# A nanobody against a response regulator receiver

The starting design is a nanobody that sits across two helices and the neighbouring loops of its target, a response regulator receiver.

Target: MESNEGVKKIILVVDDEPSILKLLNFILSSTYTLVIKTSGIEAIAWLEEGNDPDLIISDLMMPYFDGSTLIKNLKISGFYRNTPVILLSGADDLEDKVKEMPFKIDRFVEKPFNPTILKSHITQLLS

Starting design: QVQLQESGGGLVQAGGSLRLSCAASGSTISGDILGWYRQAPGKEREFVAAINSYGRTRYADSVKGRFTISRDNAKNTVYLQMNSLKPEDTAVYYCAVEGLNPLYPDYWGQGTQVTVSS

Computed backbone of the complex, before any changes:
């Protein structure tokens, strides 16, 4: 009996790259319920409707409303500040962007990512 | 546009209870995330409790099991029931409407003093 009465944990995925979304859906959707949003604004709107994901996976670099801005807003929220977050990032911007963040990120995962490592991070953050 | 007014603070002995209220005017808060924060002298404001529009709640570790946040949308009001109070709970308590969208400001009340004597 792996889960409570068959209820899957909910993961909010925020990424505008279709190939990443297809990959994440393929590797994760059998175990988790994925809610997919393609922008930070759409993600914020979904959260403000009263939704409460168990974990958030967000791309760091998105047009108009990037993942660092999304995560900063979540970390100052009394309600969402402890919701686990995994940031996906490209290799060429990782170190400088992380140093500039005024908050602690639960996990970073570099793109292209290893599905086994990503799943391990998710399991650890949800345990 | 939204105005928040806390009430229910006061002086109470350790182990006692208080119920804080925060009434909103100028706009309904039924669709919003509501929170309680507190600030002790010389300290930064800290999170206490939050409740979302569906009634799901969050608490700081220091108050879990002792404090309960609730909302009454018909009265446009949020409450904080504080039980088993400790001197460390002494602070000014603020209610707030939290927004995640950076285009809209958060709204804060003026605060109500809670003093817990040992």
């Amino acid at each position: 009996m792996e889960s409570n009465e068959g209820v899957k944990k909910i993961i909010l995925v925020v990424d505008d790259e279709p190939s990443i979304l297809k990959l994440l859906n393929f590797i994760l959707s059998s175990t988790y319920t994925l809610v997919i949003k393609t922008s930070g604004i759409e993600a914020i709107a979904w959260l403000e409707e009263g939704n409460d994901p168990d974990l958030i996976i967000s791309d760091l670099m998105m047009p108009y409303f990037d993942g660092s801005t999304l995560i900063k807003n979540l970390k100052i929220s009394g309600f969402y500040r402890n919701t686990p977050v995994i940031l996906l990032s490209g290799a060429d911007d990782l170190e400088d962007k992380v140093k500039e963040m005024p908050f602690k990120i639960d996990r970073f995962v570099e793109k292209p990512f290893n599905p086994t490592i990503l799943k391990s991070h998710i399991t650890q953050l949800l345990s | 546009q939204v105005q928040l007014q806390e009430s229910g603070g006061g002086l109470v002995q350790a182990g006692g209870s208080l119920r804080l209220s925060c009434a909103a005017s100028g706009s309904t808060i039924s669709g919003d995330i509501l929170g309680w924060y507190r600030q002790a002298p010389g300290k930064e404001r800290e999170f206490v409790a939050a409740i979302n529009s569906y009634g799901r709640t969050r608490y700081a570790d220091s108050v879990k099991g002792r404090f309960t946040i609730s909302r009454d949308n018909a009265k446009n009001t949020v409450y904080l029931q504080m039980n088993s109070l400790k001197p460390e709970d002494t602070a000014v308590y603020y209610c707030a409407v939290e927004g995640l969208n950076p285009l809209y400001p958060d709204y804060w009340g003026q605060g109500t003093q809670v003093t817990v004597s040992s």

Numbering is sequential along each chain, not by an antibody scheme. All structures and binding changes here are computed, and none is measured in the lab.

The binder's CDR2 gathers around target F79, with R56 and R58 forming salt bridges to target D52. In CDR3, E98 hydrogen-bonds to target S77 and the G78 backbone, while L100 nestles among target I44, L47, E48, L74 and Y80.

## The target's S77–Y80 loop and nearby helices

In the I33→P, E98→W variant, the binder's predicted hold on the target is far weaker. No reliable pose emerges. In CDR1, I33 lies against target F79 and Y80, and proline may distort its backbone. Tryptophan lacks the hydrogen-bond acceptors of E98. Either substitution could be responsible.

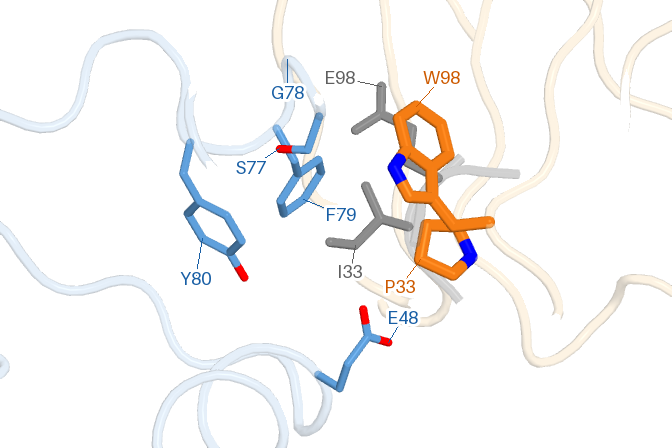
E98→W and I33→P near target S77, G78, F79 and Y80, with old side chains gray, new ones orange and target residues blue. Each close-up shows one of several predicted models, with close polar atoms joined by dashes; only those that persist from model to model count as bonds in the text.

What Y54→S, R58→M and E98→L do together is sharply reduce predicted binding. Again the pose is uncertain. Serine shrinks the side chain touching target G50, methionine cannot form a salt bridge with target D52, and leucine cannot supply E98's hydrogen bonds. The lost polar contacts are plausible causes.

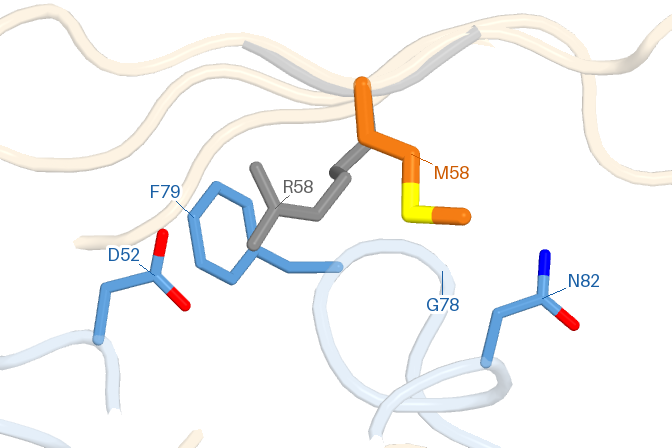
R58→M, laid onto the earlier design's pose, near target D52, G78 and F79.

The Y54→G, N101→Y variant is predicted to associate more readily than the starting design, and becomes the best design so far. Glycine only grazes target G50, but neighbouring binder S53 gains hydrogen bonds to the backbone of target E48 and G50. Removing the ring may let CDR2 settle closer. Binder Y101 trades a backbone hydrogen bond to target E48 for hydrophobic contact with target I41 and F65.

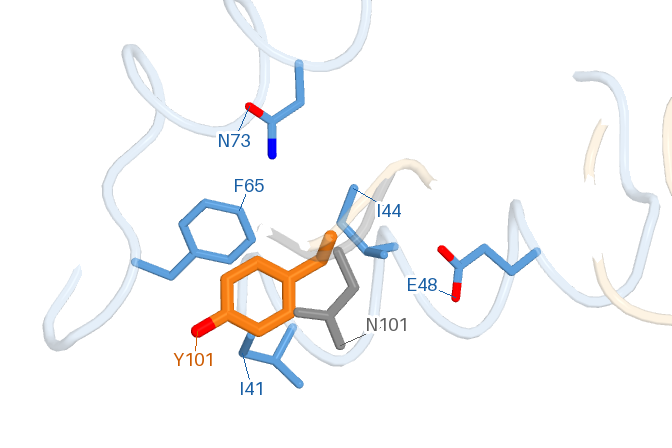
N101→Y near target I41, I44, E48 and F65.

## The flanks of CDR2 and CDR3

With R56→K, R58→K and P102→G, predicted affinity stays about level with the best design so far, so the substitutions are not kept. K56 loses target D52, but K58 maintains its salt bridge and adds a hydrogen bond to the target F79 backbone. Binder E98 regains target S77, while Y101 leaves target I41 and F65. These gains and losses may cancel.

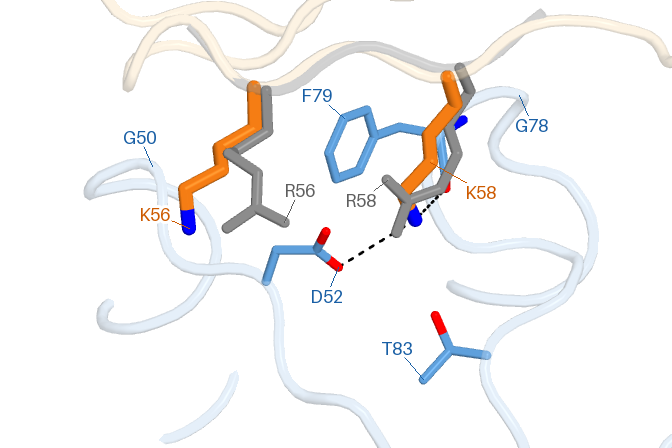
R58→K and R56→K near target G50, D52 and F79.

In this binder, P102→G with D106→N leaves predicted binding essentially unaltered, and neither is kept. Neither original CDR3 residue holds the target consistently. G102 merely brushes target N73 and I76, and N106 makes no lasting contact, which may explain the tolerance.

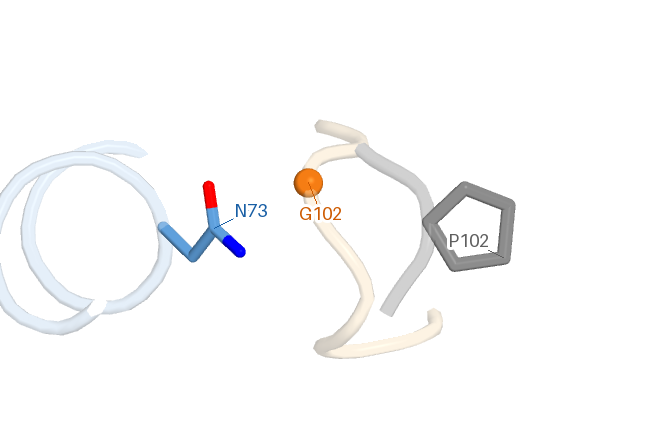
P102→G beside target N73.

In the G54→A, T57→V variant, the modelled hold is about the same, and the best design so far stands. Alanine rests against target G50, so there seems to be room for a methyl group. Valine, like the similarly shaped threonine, only skims target F79.

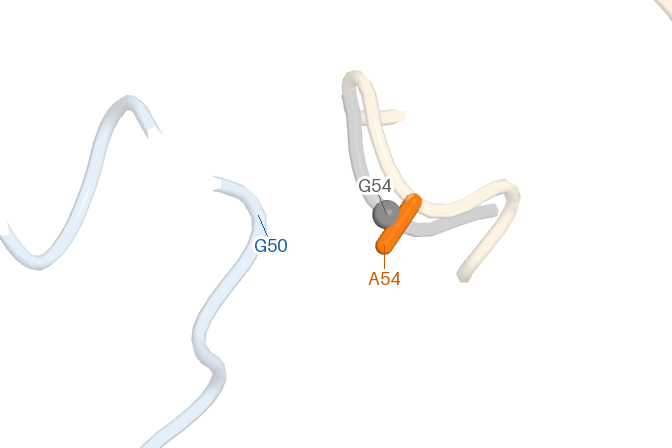
G54→A beside target G50.

## The target's helical pocket and the E48–D52 stretch

What N52→G, L100→I and Y104→A do is greatly reduce predicted binding. Glycine removes binder N52's hydrogen bond to the target G50 backbone. I100 still meets most of the pocket but loses target L74 and the backbone hydrogen bonds to target E48 and N73, perhaps because isoleucine branches closer to the main chain. A104 largely lets go of target I76. Binder R58's salt bridge also disappears, so the damage is widespread.

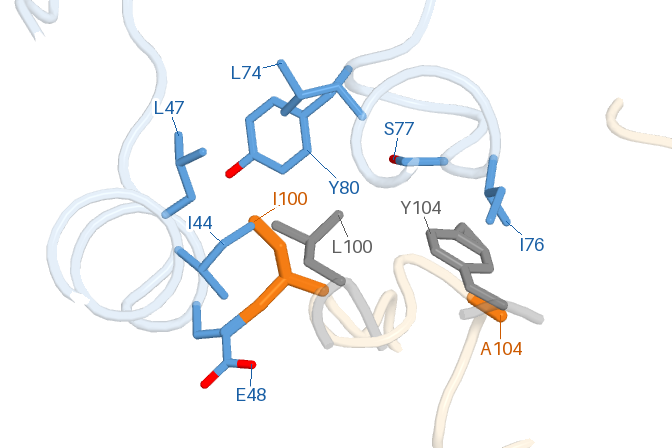
L100→I and Y104→A near target I44, L47, E48, L74, I76 and Y80.

The G31→R, I51→P variant is predicted to associate far less readily than the best design so far, and has no dependable pose. Binder G31 and I51 only graze target E48 and F79, respectively, so lost contacts explain little. Proline may disrupt the strand leading into CDR2.

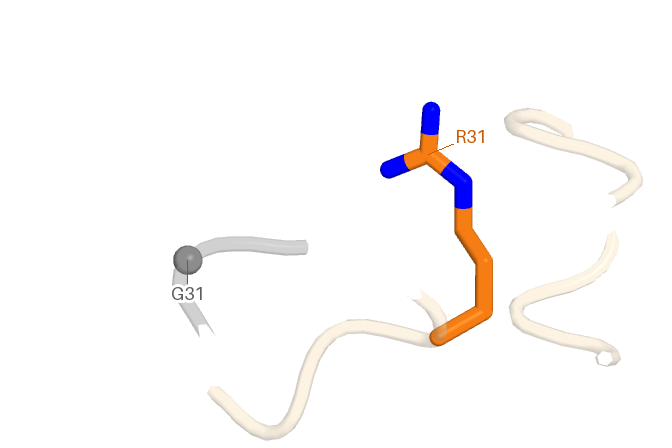
G31→R, laid onto the earlier design's pose, with no target residue close enough to draw.

With G31→K, S53→F and G54→Y, predicted affinity sinks below that of the best design so far. K31 only brushes target E48 and E49. Y54 touches target G50, but F53 has no hydroxyl and loses serine's hydrogen bonds to the target backbone. Binder L100 also loses target I44. Bulk at the CDR2 tip may shift the whole binder.

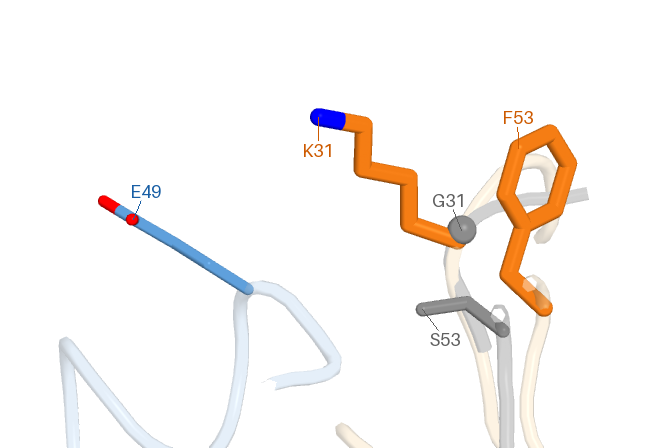
S53→F and G31→K near target E49, with the old binder laid onto the new pose.

In this binder, N52→D, E98→G and Y104→F cut predicted binding severely, leaving no trustworthy pose. Aspartate lacks asparagine's hydrogen-bond donor and brings negative charge near the target's own D52. Glycine removes the E98 side chain that bonds to the target G78 backbone. Phenylalanine preserves the ring that meets target I76, making it the least likely cause.

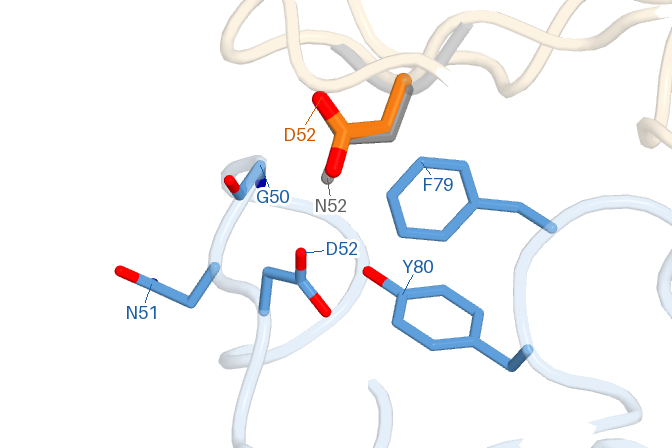
Binder N52→D, laid onto the earlier design's pose, near target G50, N51, D52 and F79.

## Both sides of target F79

In the R58→K, G99→R, Y104→A variant, the predicted hold is stronger, and it becomes the best design so far. K58 keeps the salt bridge to target D52 and adds a hydrogen bond to the target F79 backbone, while binder E98 regains target S77. R99 scarcely reaches target E48, although opposite charges may help, and A104 gives up target I76. R58→K and Y104→A have both appeared in variants that did not improve, so no single substitution can take the credit.

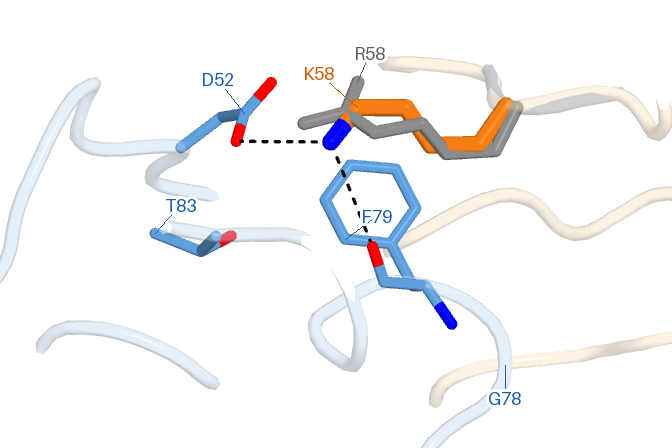
R58→K near target D52, G78 and F79.

What A50→S, N52→T and S53→D do is reduce predicted binding drastically. Binder S50 and T52 still lie against target F79, but threonine loses the hydrogen bond to target G50. D53 loses serine's hydrogen bonds too, probably because a carboxylate cannot donate to backbone carbonyls and is repelled by this acidic stretch.

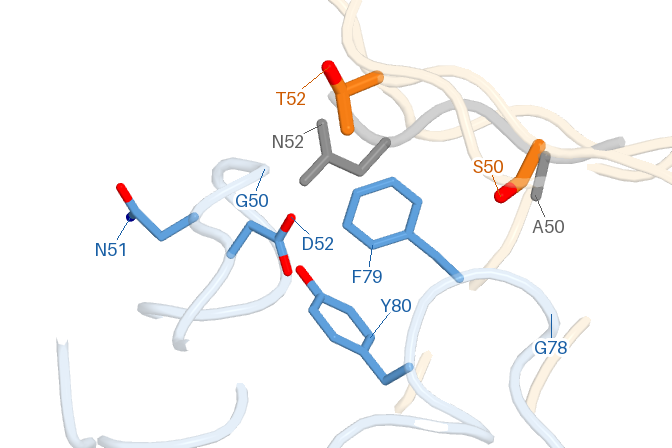
Binder N52→T and A50→S near target G50, D52 and F79.

The S53→R, G54→Y variant is predicted to associate less readily than the best design so far. Both new side chains touch target G50, but serine's hydrogen bonds vanish and binder L100 loses target L74. Even beside acidic residues, positive charge apparently does not replace a close backbone fit.

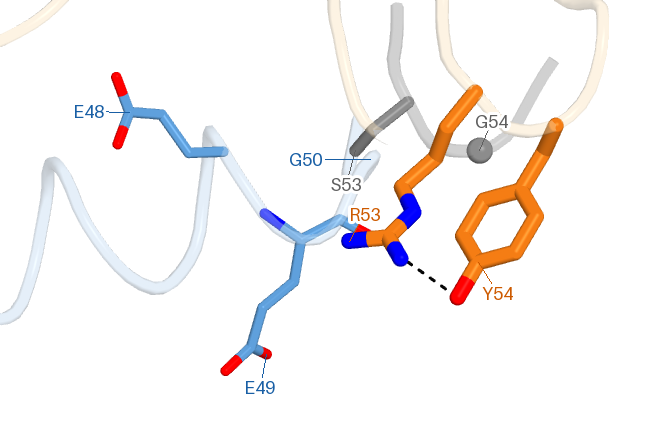
S53→R and G54→Y near target E48, E49 and G50.

With G54→F, R56→K and L100→T, predicted affinity falls far below that of the best design so far. K56 preserves the salt bridge to target D52. F54 leans on target E49 and G50, while binder S53 loses its hydrogen bonds. Threonine, smaller and more polar than leucine, no longer engages the pocket, a likely major cost.

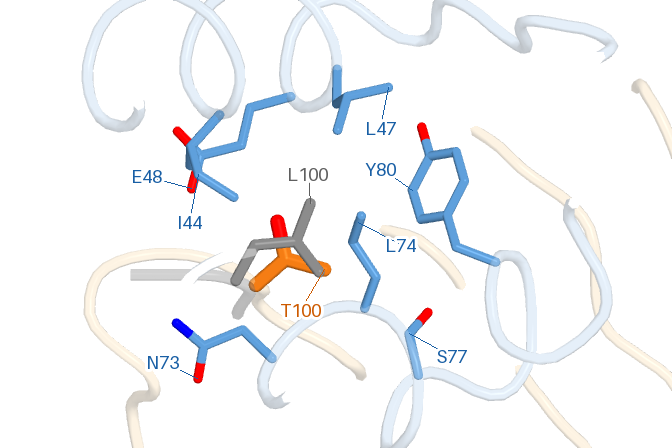
L100→T at the pocket formed by target I44, L47, E48, L74 and Y80.

In this binder, K58→R, R99→T and Y101→N leave predicted binding about the same, and are not kept. R58 retains the salt bridge but loses the hydrogen bond to target F79, while T99 gains one to target E48. N101 only grazes target I44, where tyrosine sat firmly. That ring thus seems dispensable, hinting that Y54→G mattered more in their shared gain.

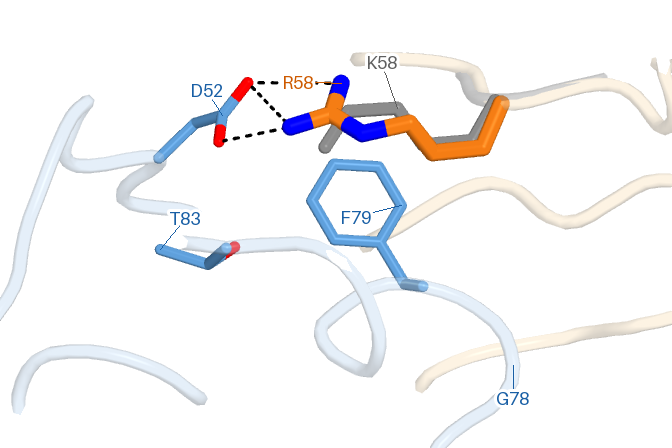
K58→R near target D52, G78 and F79.

## The whole interface

The best design overall carries Y54→G, R58→K, G99→R, N101→Y and Y104→A. It is predicted to bind far better than the starting design, with moderate confidence in the modelled interface.

Final design: QVQLQESGGGLVQAGGSLRLSCAASGSTISGDILGWYRQAPGKEREFVAAINSGGRTKYADSVKGRFTISRDNAKNTVYLQMNSLKPEDTAVYYCAVERLYPLAPDYWGQGTQVTVSS

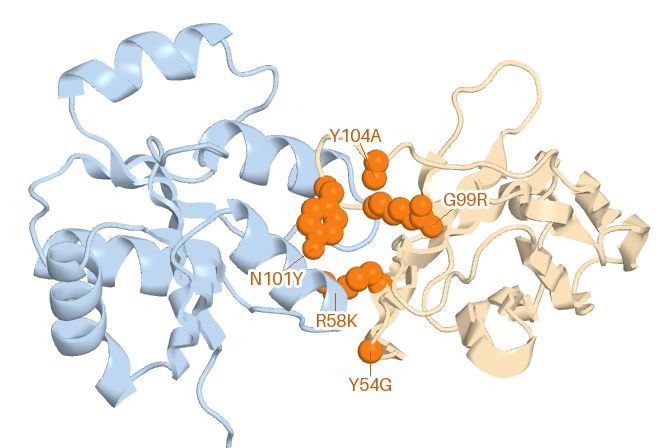
The final complex, with the target pale blue, the binder pale orange and side chains that differ from the start as orange spheres.

Since substitutions come in groups, each position's needs are inferred. The predictions favor leucine at binder position 100, filling the target's helical pocket, and glutamate at 98, bonding to target S77 and G78. In CDR2, they favor the compact hydrogen-bond donors N52 and S53 against the target's E48–G50 backbone, followed by glycine or alanine at 54. Lysine or arginine at binder positions 56 and 58 suits target D52 and flanks target F79. Binder positions 99, 101, 102, 104 and 106 appear more forgiving.

The predictions disfavor replacing binder E98 or L100, adding bulk at 53 or 54, placing acids at 52 or 53, and introducing proline at 33 or 51.